# Shaping an antibody against the cold shock protein CspC

The binder in this tutorial covers a face of the bacterial cold shock protein CspC where aromatic side chains lie exposed on a sheet of strands. Charged loops and short helical stretches border that patch. The binder is an antibody Fv, made of a heavy and a light variable domain.

Target sequence: MPQGSIKKLTDKGFGFIDLGNGKDLFFHASALQNTSFEELYEGQQVEFTEGQGPKGPRAEDVTPA

Starting design: VH: EVQLVESGGGLVQPGGSLRLSCAASGYNFGLSIVNWVRQAPGKGLEWVGDIFIQLGLINYNQNFKDRFTISRDKSKNTAYLQMNSLRAEDTAVYYCARIYYDKNTGLTMDYWGQGTLVTVSS VL: DIQMTQSPSSLSASVGDRVTITCRASESISEGEGSSLNWFQQKPGKAPKLLIYSTDNLESGVPSRFSGSGSGTDFTLTISSLQPEDFATYYCHQFGYSPDAFGQGTKVEIK

All structures and effects on binding here are computer predictions, not measurements, and they may be mistaken. Numbering runs sequentially along each chain instead of following an antibody scheme. Binder residues are marked heavy or light, and unmarked residues belong to the target.

At the start, heavy Tyr101, heavy Leu107, light Glu33 and light Tyr97 cover Phe14, Phe26 and His28 between them. The heavy chain's second binding loop, CDR-H2, meets Asp11 to Gly13 and the helical Phe37 and Glu38, while the light chain's CDR-L1 lies against Lys55. Each step makes one substitution in the best design so far and is judged against that design.

## 1. What comes of changing light glycine 32 to aspartate?

The substitution is predicted to be helpful, and it is carried forward. This CDR-L1 position makes a backbone hydrogen bond to Lys55 both before and after, so the contacts do not explain the gain. A negative charge may suit the lysine's neighborhood even without a salt bridge, or a residue less flexible than glycine may steady the loop.

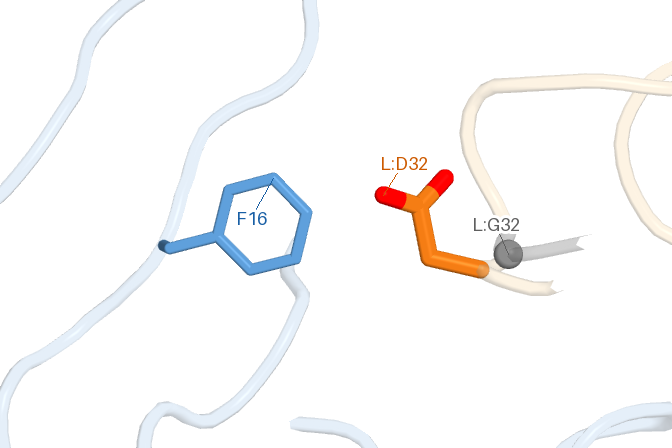
Light glycine 32 to aspartate is shown near Phe16, with the old side chain gray, the new one orange and the target's residues blue. Dashes in these pictures mark polar contacts in a single prediction; a bond that most other predictions lack is treated as absent in the text.

## 2. How does the design respond to heavy phenylalanine 52 to leucine?

This change is predicted to be harmful, so phenylalanine stays. Leucine rests against Asp11, Lys12 and Gly13 from CDR-H2, as the ring does. Elsewhere, light Tyr97 reaches Phe16, but heavy Leu31 leaves Ser30 and light Gly96 loses its backbone hydrogen bond to Lys12. A flat ring may fit this glycine-containing turn better than a branched side chain does.

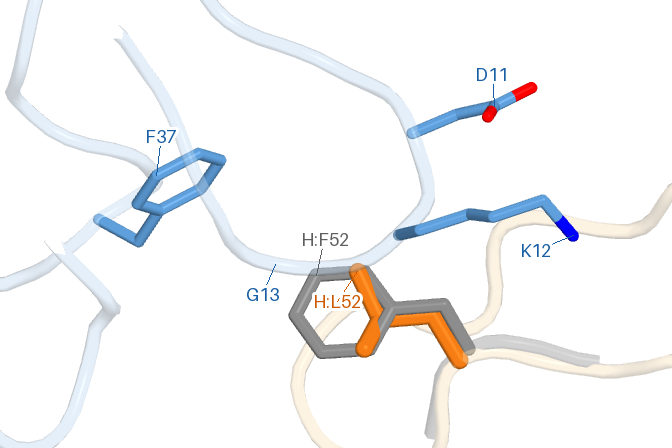
Heavy phenylalanine 52 to leucine is shown with Asp11, Lys12, Gly13 and Phe37.

## 3. What happens with light glycine 34 to phenylalanine?

It is predicted to be very harmful and is dropped. The glycine, in CDR-L1, only grazes Phe14 and Phe26, whereas the new ring presses against both and against Phe16. Contacts also appear elsewhere, including those of heavy Gln54 and heavy Leu55 with Phe37. More contact evidently need not mean a better design. The ring may crowd the site, or the loop may need a backbone shape that glycine adopts most easily.

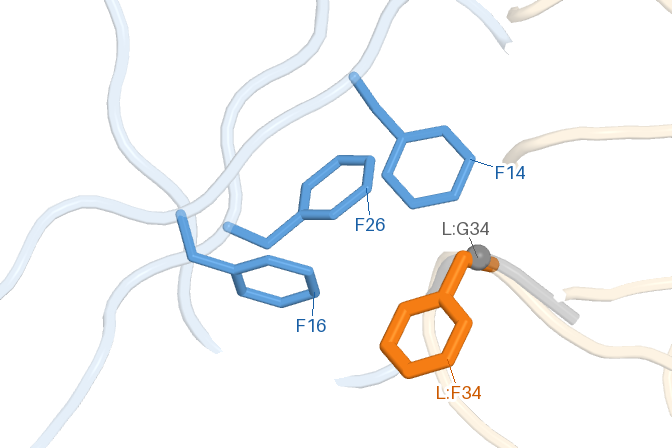
Light glycine 34 to phenylalanine is shown with Phe14, Phe16 and Phe26.

## 4. What is the effect of heavy leucine 57 to arginine?

Arginine is predicted to be helpful and joins the best design so far. Leucine in this CDR-H2 position merely lies against Asp11, while arginine keeps that contact and adds a salt bridge. Nearby, heavy Gln54 gains hydrogen bonds to the backbone of Phe37 and Glu38, and heavy Leu55 settles against Phe37. Giving an acidic residue a positive partner is the likely source of the benefit.

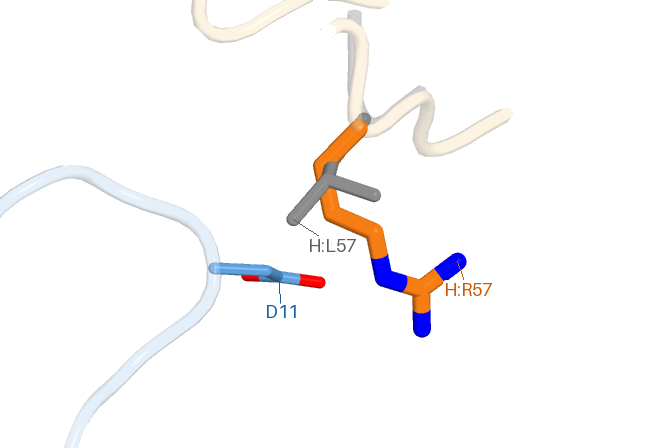
Heavy leucine 57 to arginine is shown beside Asp11.

## 5. Where does heavy glycine 106 to leucine lead?

The prediction is that it is harmful, and glycine is retained. In CDR-H3, the glycine hardly reaches Pro54, while leucine lies against Pro54 and Lys55. Light-chain residues pick up contacts with Lys8, Lys12 and Phe16, but heavy Phe52 loses its contact with Phe37, and heavy Gln54 its bond to Glu38. Added bulk here may shift the binder at the expense of CDR-H2.

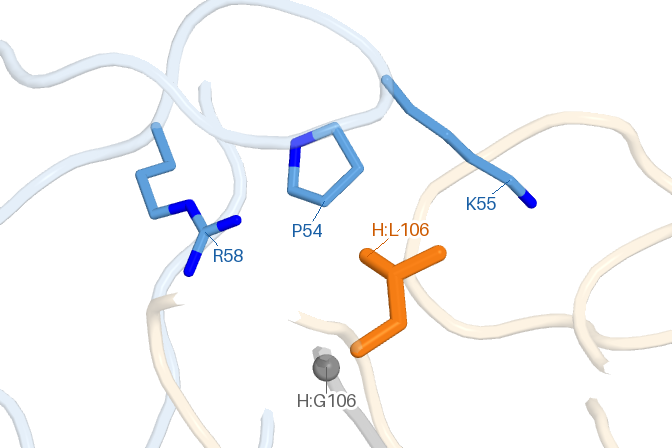
Heavy glycine 106 to leucine is shown with Pro54, Lys55 and Arg58.

## 6. How does light serine 35 to tryptophan fare?

Tryptophan is predicted to be strongly harmful and is set aside. Either residue makes a backbone hydrogen bond from CDR-L1 to Lys55, so the large ring adds no new contact. Meanwhile, the bonds from heavy Gln54 to Glu38 and from light Gly96 to Lys12 disappear. Making room for so large a side chain probably disturbs the wider fit.

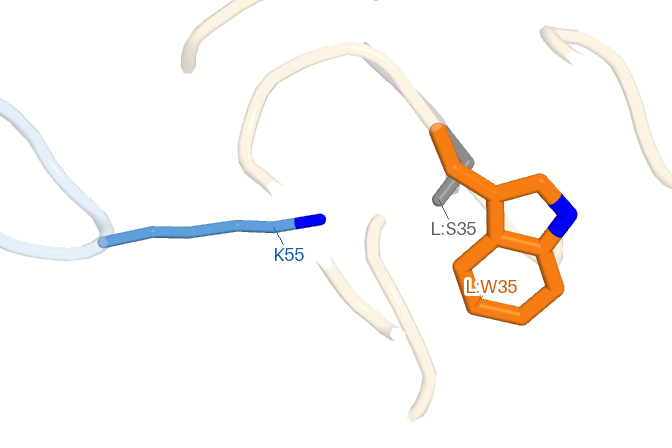
Light serine 35 to tryptophan is shown beside Lys55.

## 7. What follows from heavy tyrosine 101 to tryptophan?

The swap is predicted to be harmful, leaving tyrosine in place. From CDR-H3, tyrosine rests on Phe26 and His28 and forms a hydrogen bond with Arg58. Tryptophan keeps the ring contacts and touches Arg58, but no longer bonds to it. This suggests that tyrosine's hydroxyl is worth more here than extra aromatic surface.

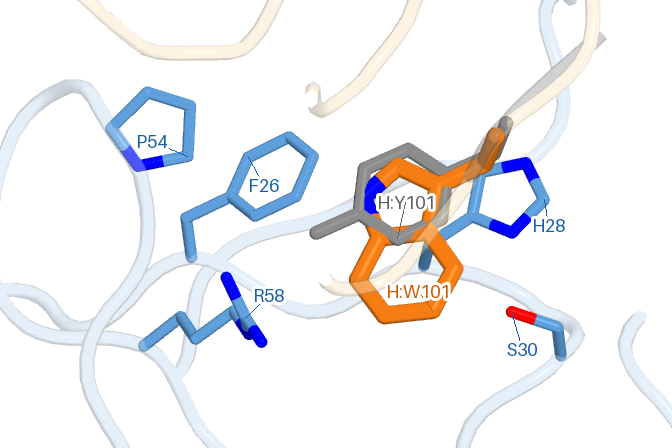
Heavy tyrosine 101 to tryptophan is shown with Phe26, His28 and Arg58.

## 8. What does heavy leucine 55 to histidine do?

It is predicted to be harmful, and the design keeps leucine. Both residues lean from CDR-H2 onto Phe37 and Glu38, and histidine also touches Asp11. Although the light chain gains contacts with Lys55 and Phe16, heavy Phe52 loses Asp11 and heavy Gln54 loses its bond to Glu38. A polar ring may be a poorer partner for Phe37 and may unsettle its neighbors in the loop.

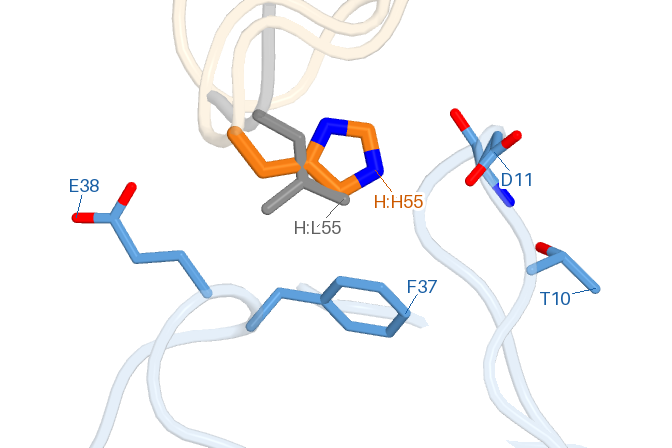
Heavy leucine 55 to histidine is shown with Asp11, Phe37 and Glu38.

## 9. What results from light glutamate 33 to valine?

Valine is predicted to be very harmful and is not adopted. It sits against Phe26 and Lys55 just as the CDR-L1 glutamate does, so the contacts offer no explanation. Losing a negative charge beside Lys55 is one plausible cause, and valine's branching close to the backbone could also strain the loop.

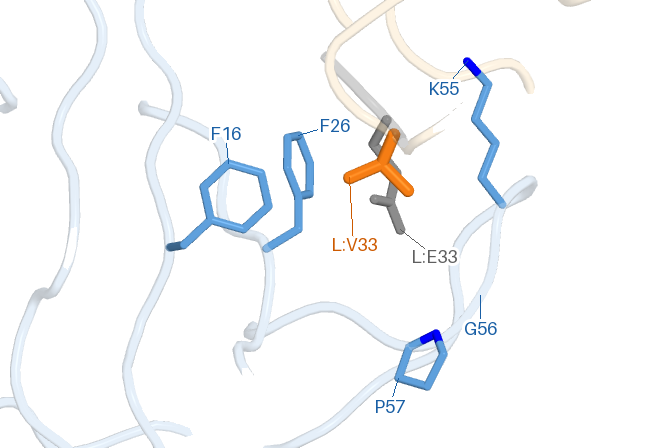
Light glutamate 33 to valine is shown with Phe26, Lys55, Gly56 and Pro57.

## 10. How does light glutamate 33 to aspartate turn out?

This substitution is predicted to be harmless, but with no gain, glutamate stays. Aspartate preserves the contacts with Phe26 and Lys55. Heavy Phe52 loses Phe37 and light Asp100 loses a salt bridge with Lys12, at no evident cost. Taken with the valine result, this suggests that negative charge matters more here than side-chain length.

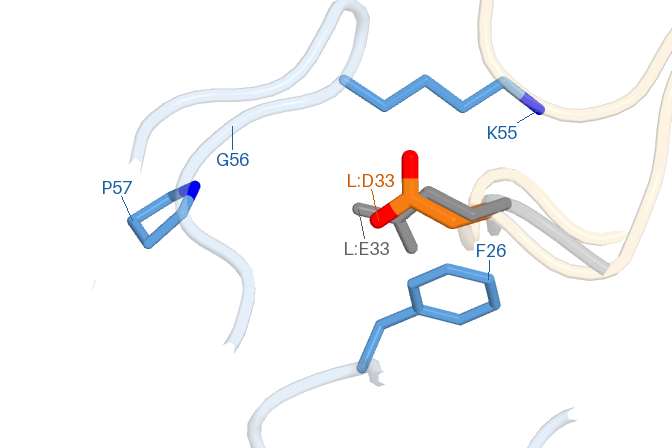
Light glutamate 33 to aspartate is shown with Phe26, Lys55, Gly56 and Pro57.

## 11. What comes of heavy leucine 31 to isoleucine?

The change is predicted to be harmless, though no better, and is not kept. Leucine in CDR-H1 covers the helical Ala29 and Ser30. Isoleucine covers these and His28 too, while heavy Gln54 comes to rest against Glu38. Either hydrophobic shape seems to serve on this patch.

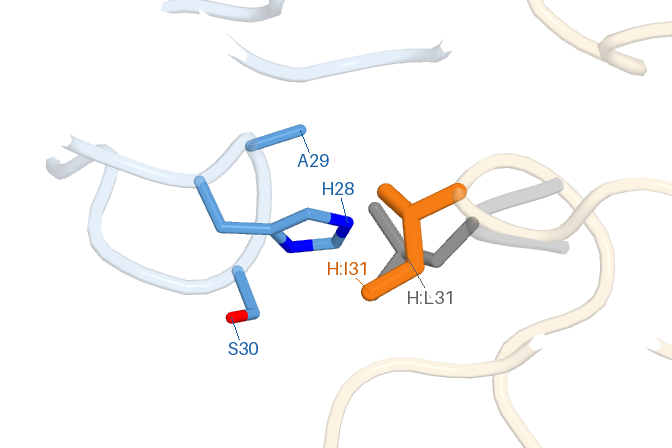
Heavy leucine 31 to isoleucine is shown with His28, Ala29 and Ser30.

## 12. What happens with heavy asparagine 104 to leucine?

Leucine is predicted to be neutral, so the best design so far stands. Both side chains only brush Pro54 from CDR-H3. A hydrophobic residue probably has too little target surface within reach to bury.

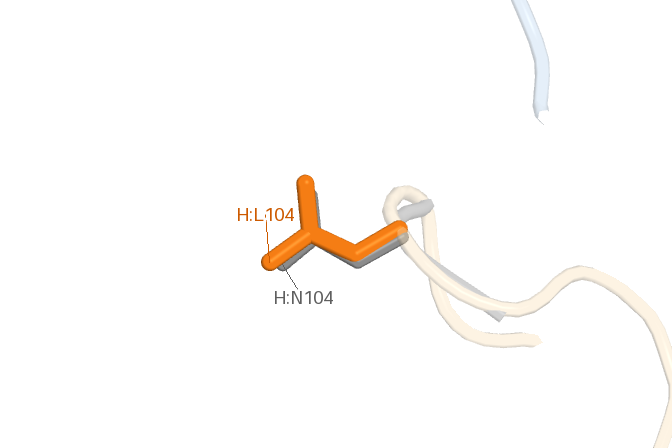
Heavy asparagine 104 to leucine is shown with no target residue near enough to draw.

## 13. What is the effect of heavy asparagine 104 to serine?

Serine is predicted to be harmless but no improvement, and asparagine remains. It too makes only glancing contact with Pro54. Heavy Lys103 gains packing against Arg58, and light Asp100 loses its salt bridge with Lys12. With polar and hydrophobic residues faring alike, this position appears to lie at the fringe of the interface.

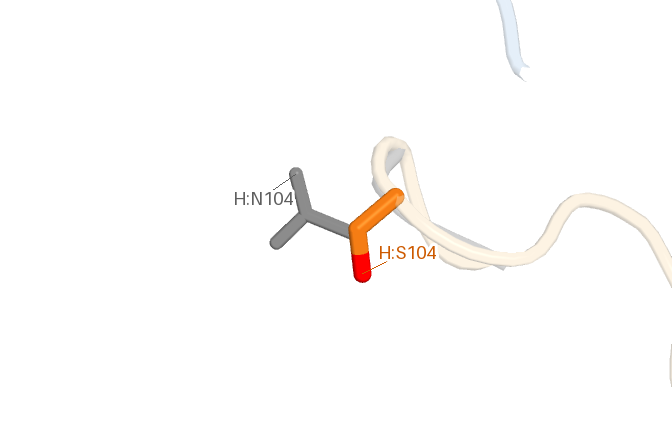
Heavy asparagine 104 to serine is shown with no target residue close enough to appear.

## 14. Where does heavy phenylalanine 52 to aspartate lead?

This one is predicted to be severely harmful and is discarded. The ring lies against Asp11, Lys12, Gly13 and, in the current design, Phe37, whereas aspartate scarcely reaches the turn and misses Phe37. Heavy Gln54 loses its bonds to Phe37 and Glu38, and heavy Leu31 leaves Ala29, although light Asp32 and light Tyr97 reach Phe16. As with leucine, losing the ring's broad surface is the likely problem, perhaps worsened by placing an acid near Asp11.

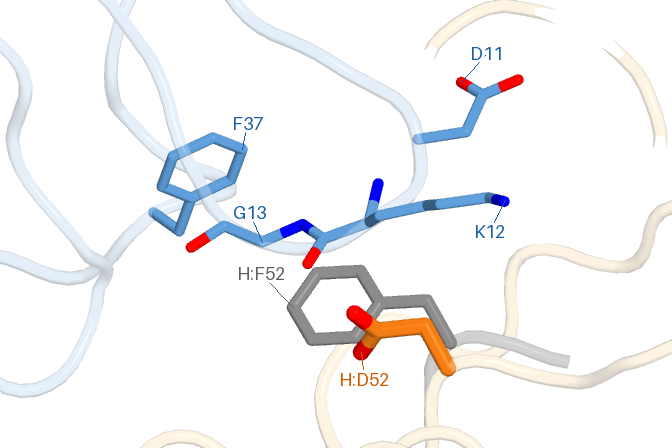
Heavy phenylalanine 52 to aspartate is shown with Asp11, Lys12, Gly13 and Phe37.

## 15. How does heavy isoleucine 33 to valine fare?

Valine is predicted to be helpful, and it becomes part of the best design so far. Both residues touch Lys12 from CDR-H1, so the contacts leave the gain unexplained. Valine is smaller by one carbon and may give the lysine room to settle while still supporting it.

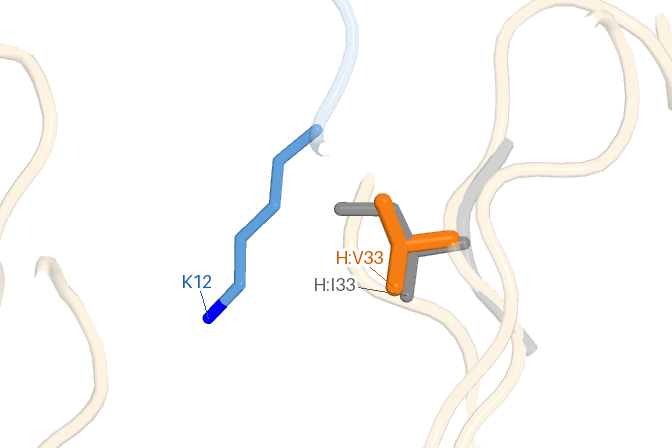
Heavy isoleucine 33 to valine is shown beside Lys12.

## 16. What does light aspartate 32 to asparagine do?

Asparagine is predicted to be harmful, so aspartate is kept. The backbone hydrogen bond to Lys55 survives, light Glu31 gains a salt bridge with that lysine, and light Glu33 gains a bond to its backbone. These additions do not account for the decline. Since aspartate outperforms both glycine and the similarly shaped asparagine, its negative charge is probably what counts.

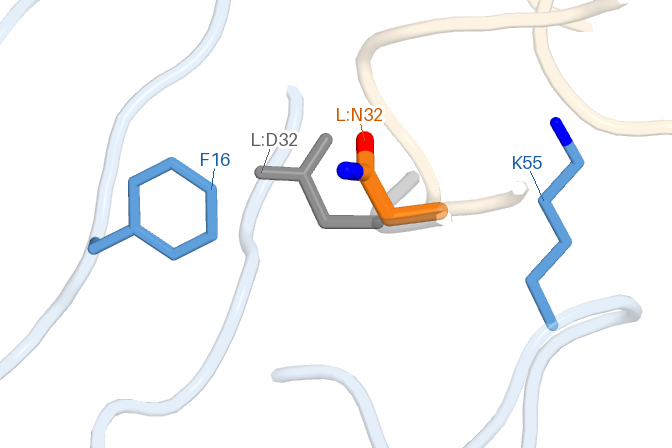
Light aspartate 32 to asparagine is shown with Phe16 and Lys55.

## 17. What results from heavy phenylalanine 52 to leucine in the current design?

Here the substitution is predicted to be very harmful, more so than in step 2, and it is dropped. Leucine holds on to Asp11, Lys12 and Gly13 but loses Phe37. Light Glu33 reaches Pro54, while the bonds from heavy Gln54 to Phe37 and Glu38 and from light Gly96 to Lys12 vanish. The ring now spans the turn and the helix, which may be why replacing it costs more.

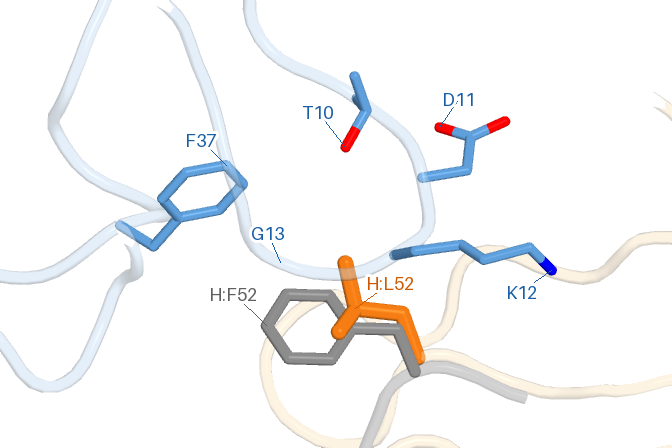
Heavy phenylalanine 52 to leucine is shown with Thr10, Asp11, Lys12, Gly13 and Phe37.

## What the target asks of a binder

The best design overall comes from step 15 and combines light Asp32, heavy Arg57 and heavy Val33. It is predicted to be far better than the start, and its interface is modelled with confidence.

Final design: VH: EVQLVESGGGLVQPGGSLRLSCAASGYNFGLSVVNWVRQAPGKGLEWVGDIFIQLGRINYNQNFKDRFTISRDKSKNTAYLQMNSLRAEDTAVYYCARIYYDKNTGLTMDYWGQGTLVTVSS VL: DIQMTQSPSSLSASVGDRVTITCRASESISEDEGSSLNWFQQKPGKAPKLLIYSTDNLESGVPSRFSGSGSGTDFTLTISSLQPEDFATYYCHQFGYSPDAFGQGTKVEIK

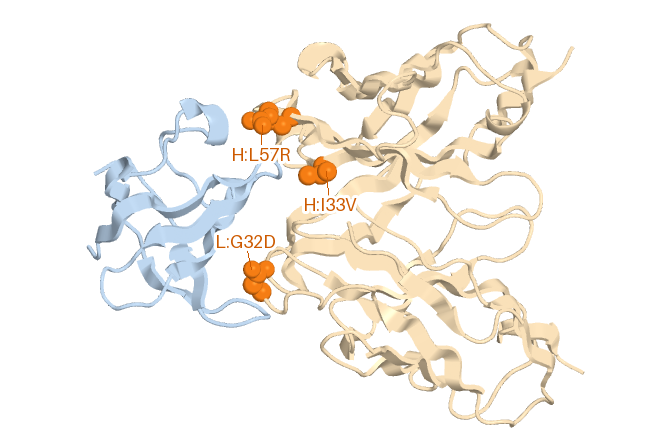
The final complex is shown with the target pale blue, the binder pale orange and the side chains that differ from the start as orange spheres.

The predictions favor complementary charges around the target's loops: heavy Arg57 against Asp11, and acids at light 32 and 33 near Lys55. Lys12 is met by the compact heavy Val33, the backbone of light Gly96 and a salt bridge from heavy Asp50, which no step tests.

For packing, they favor phenylalanine at heavy 52 between the turn and Phe37, leucine at heavy 55 against the helix, and tyrosine at heavy 101, where it covers Phe26 and His28 and bonds to Arg58. Heavy Gln54 bonds to the helix backbone, and heavy Leu107 and light Tyr97 cover Phe14, though these too go unvaried. Heavy 31 accepts leucine or isoleucine, and heavy 104 tolerates both replacements tried.

The predictions argue against removing the ring at heavy 52, neutralizing the acids at light 32 and 33, or putting bulky side chains at light 34, light 35 or heavy 106. On this surface they favor matched charge and a close fit over added bulk, even when the bulk touches more of the target.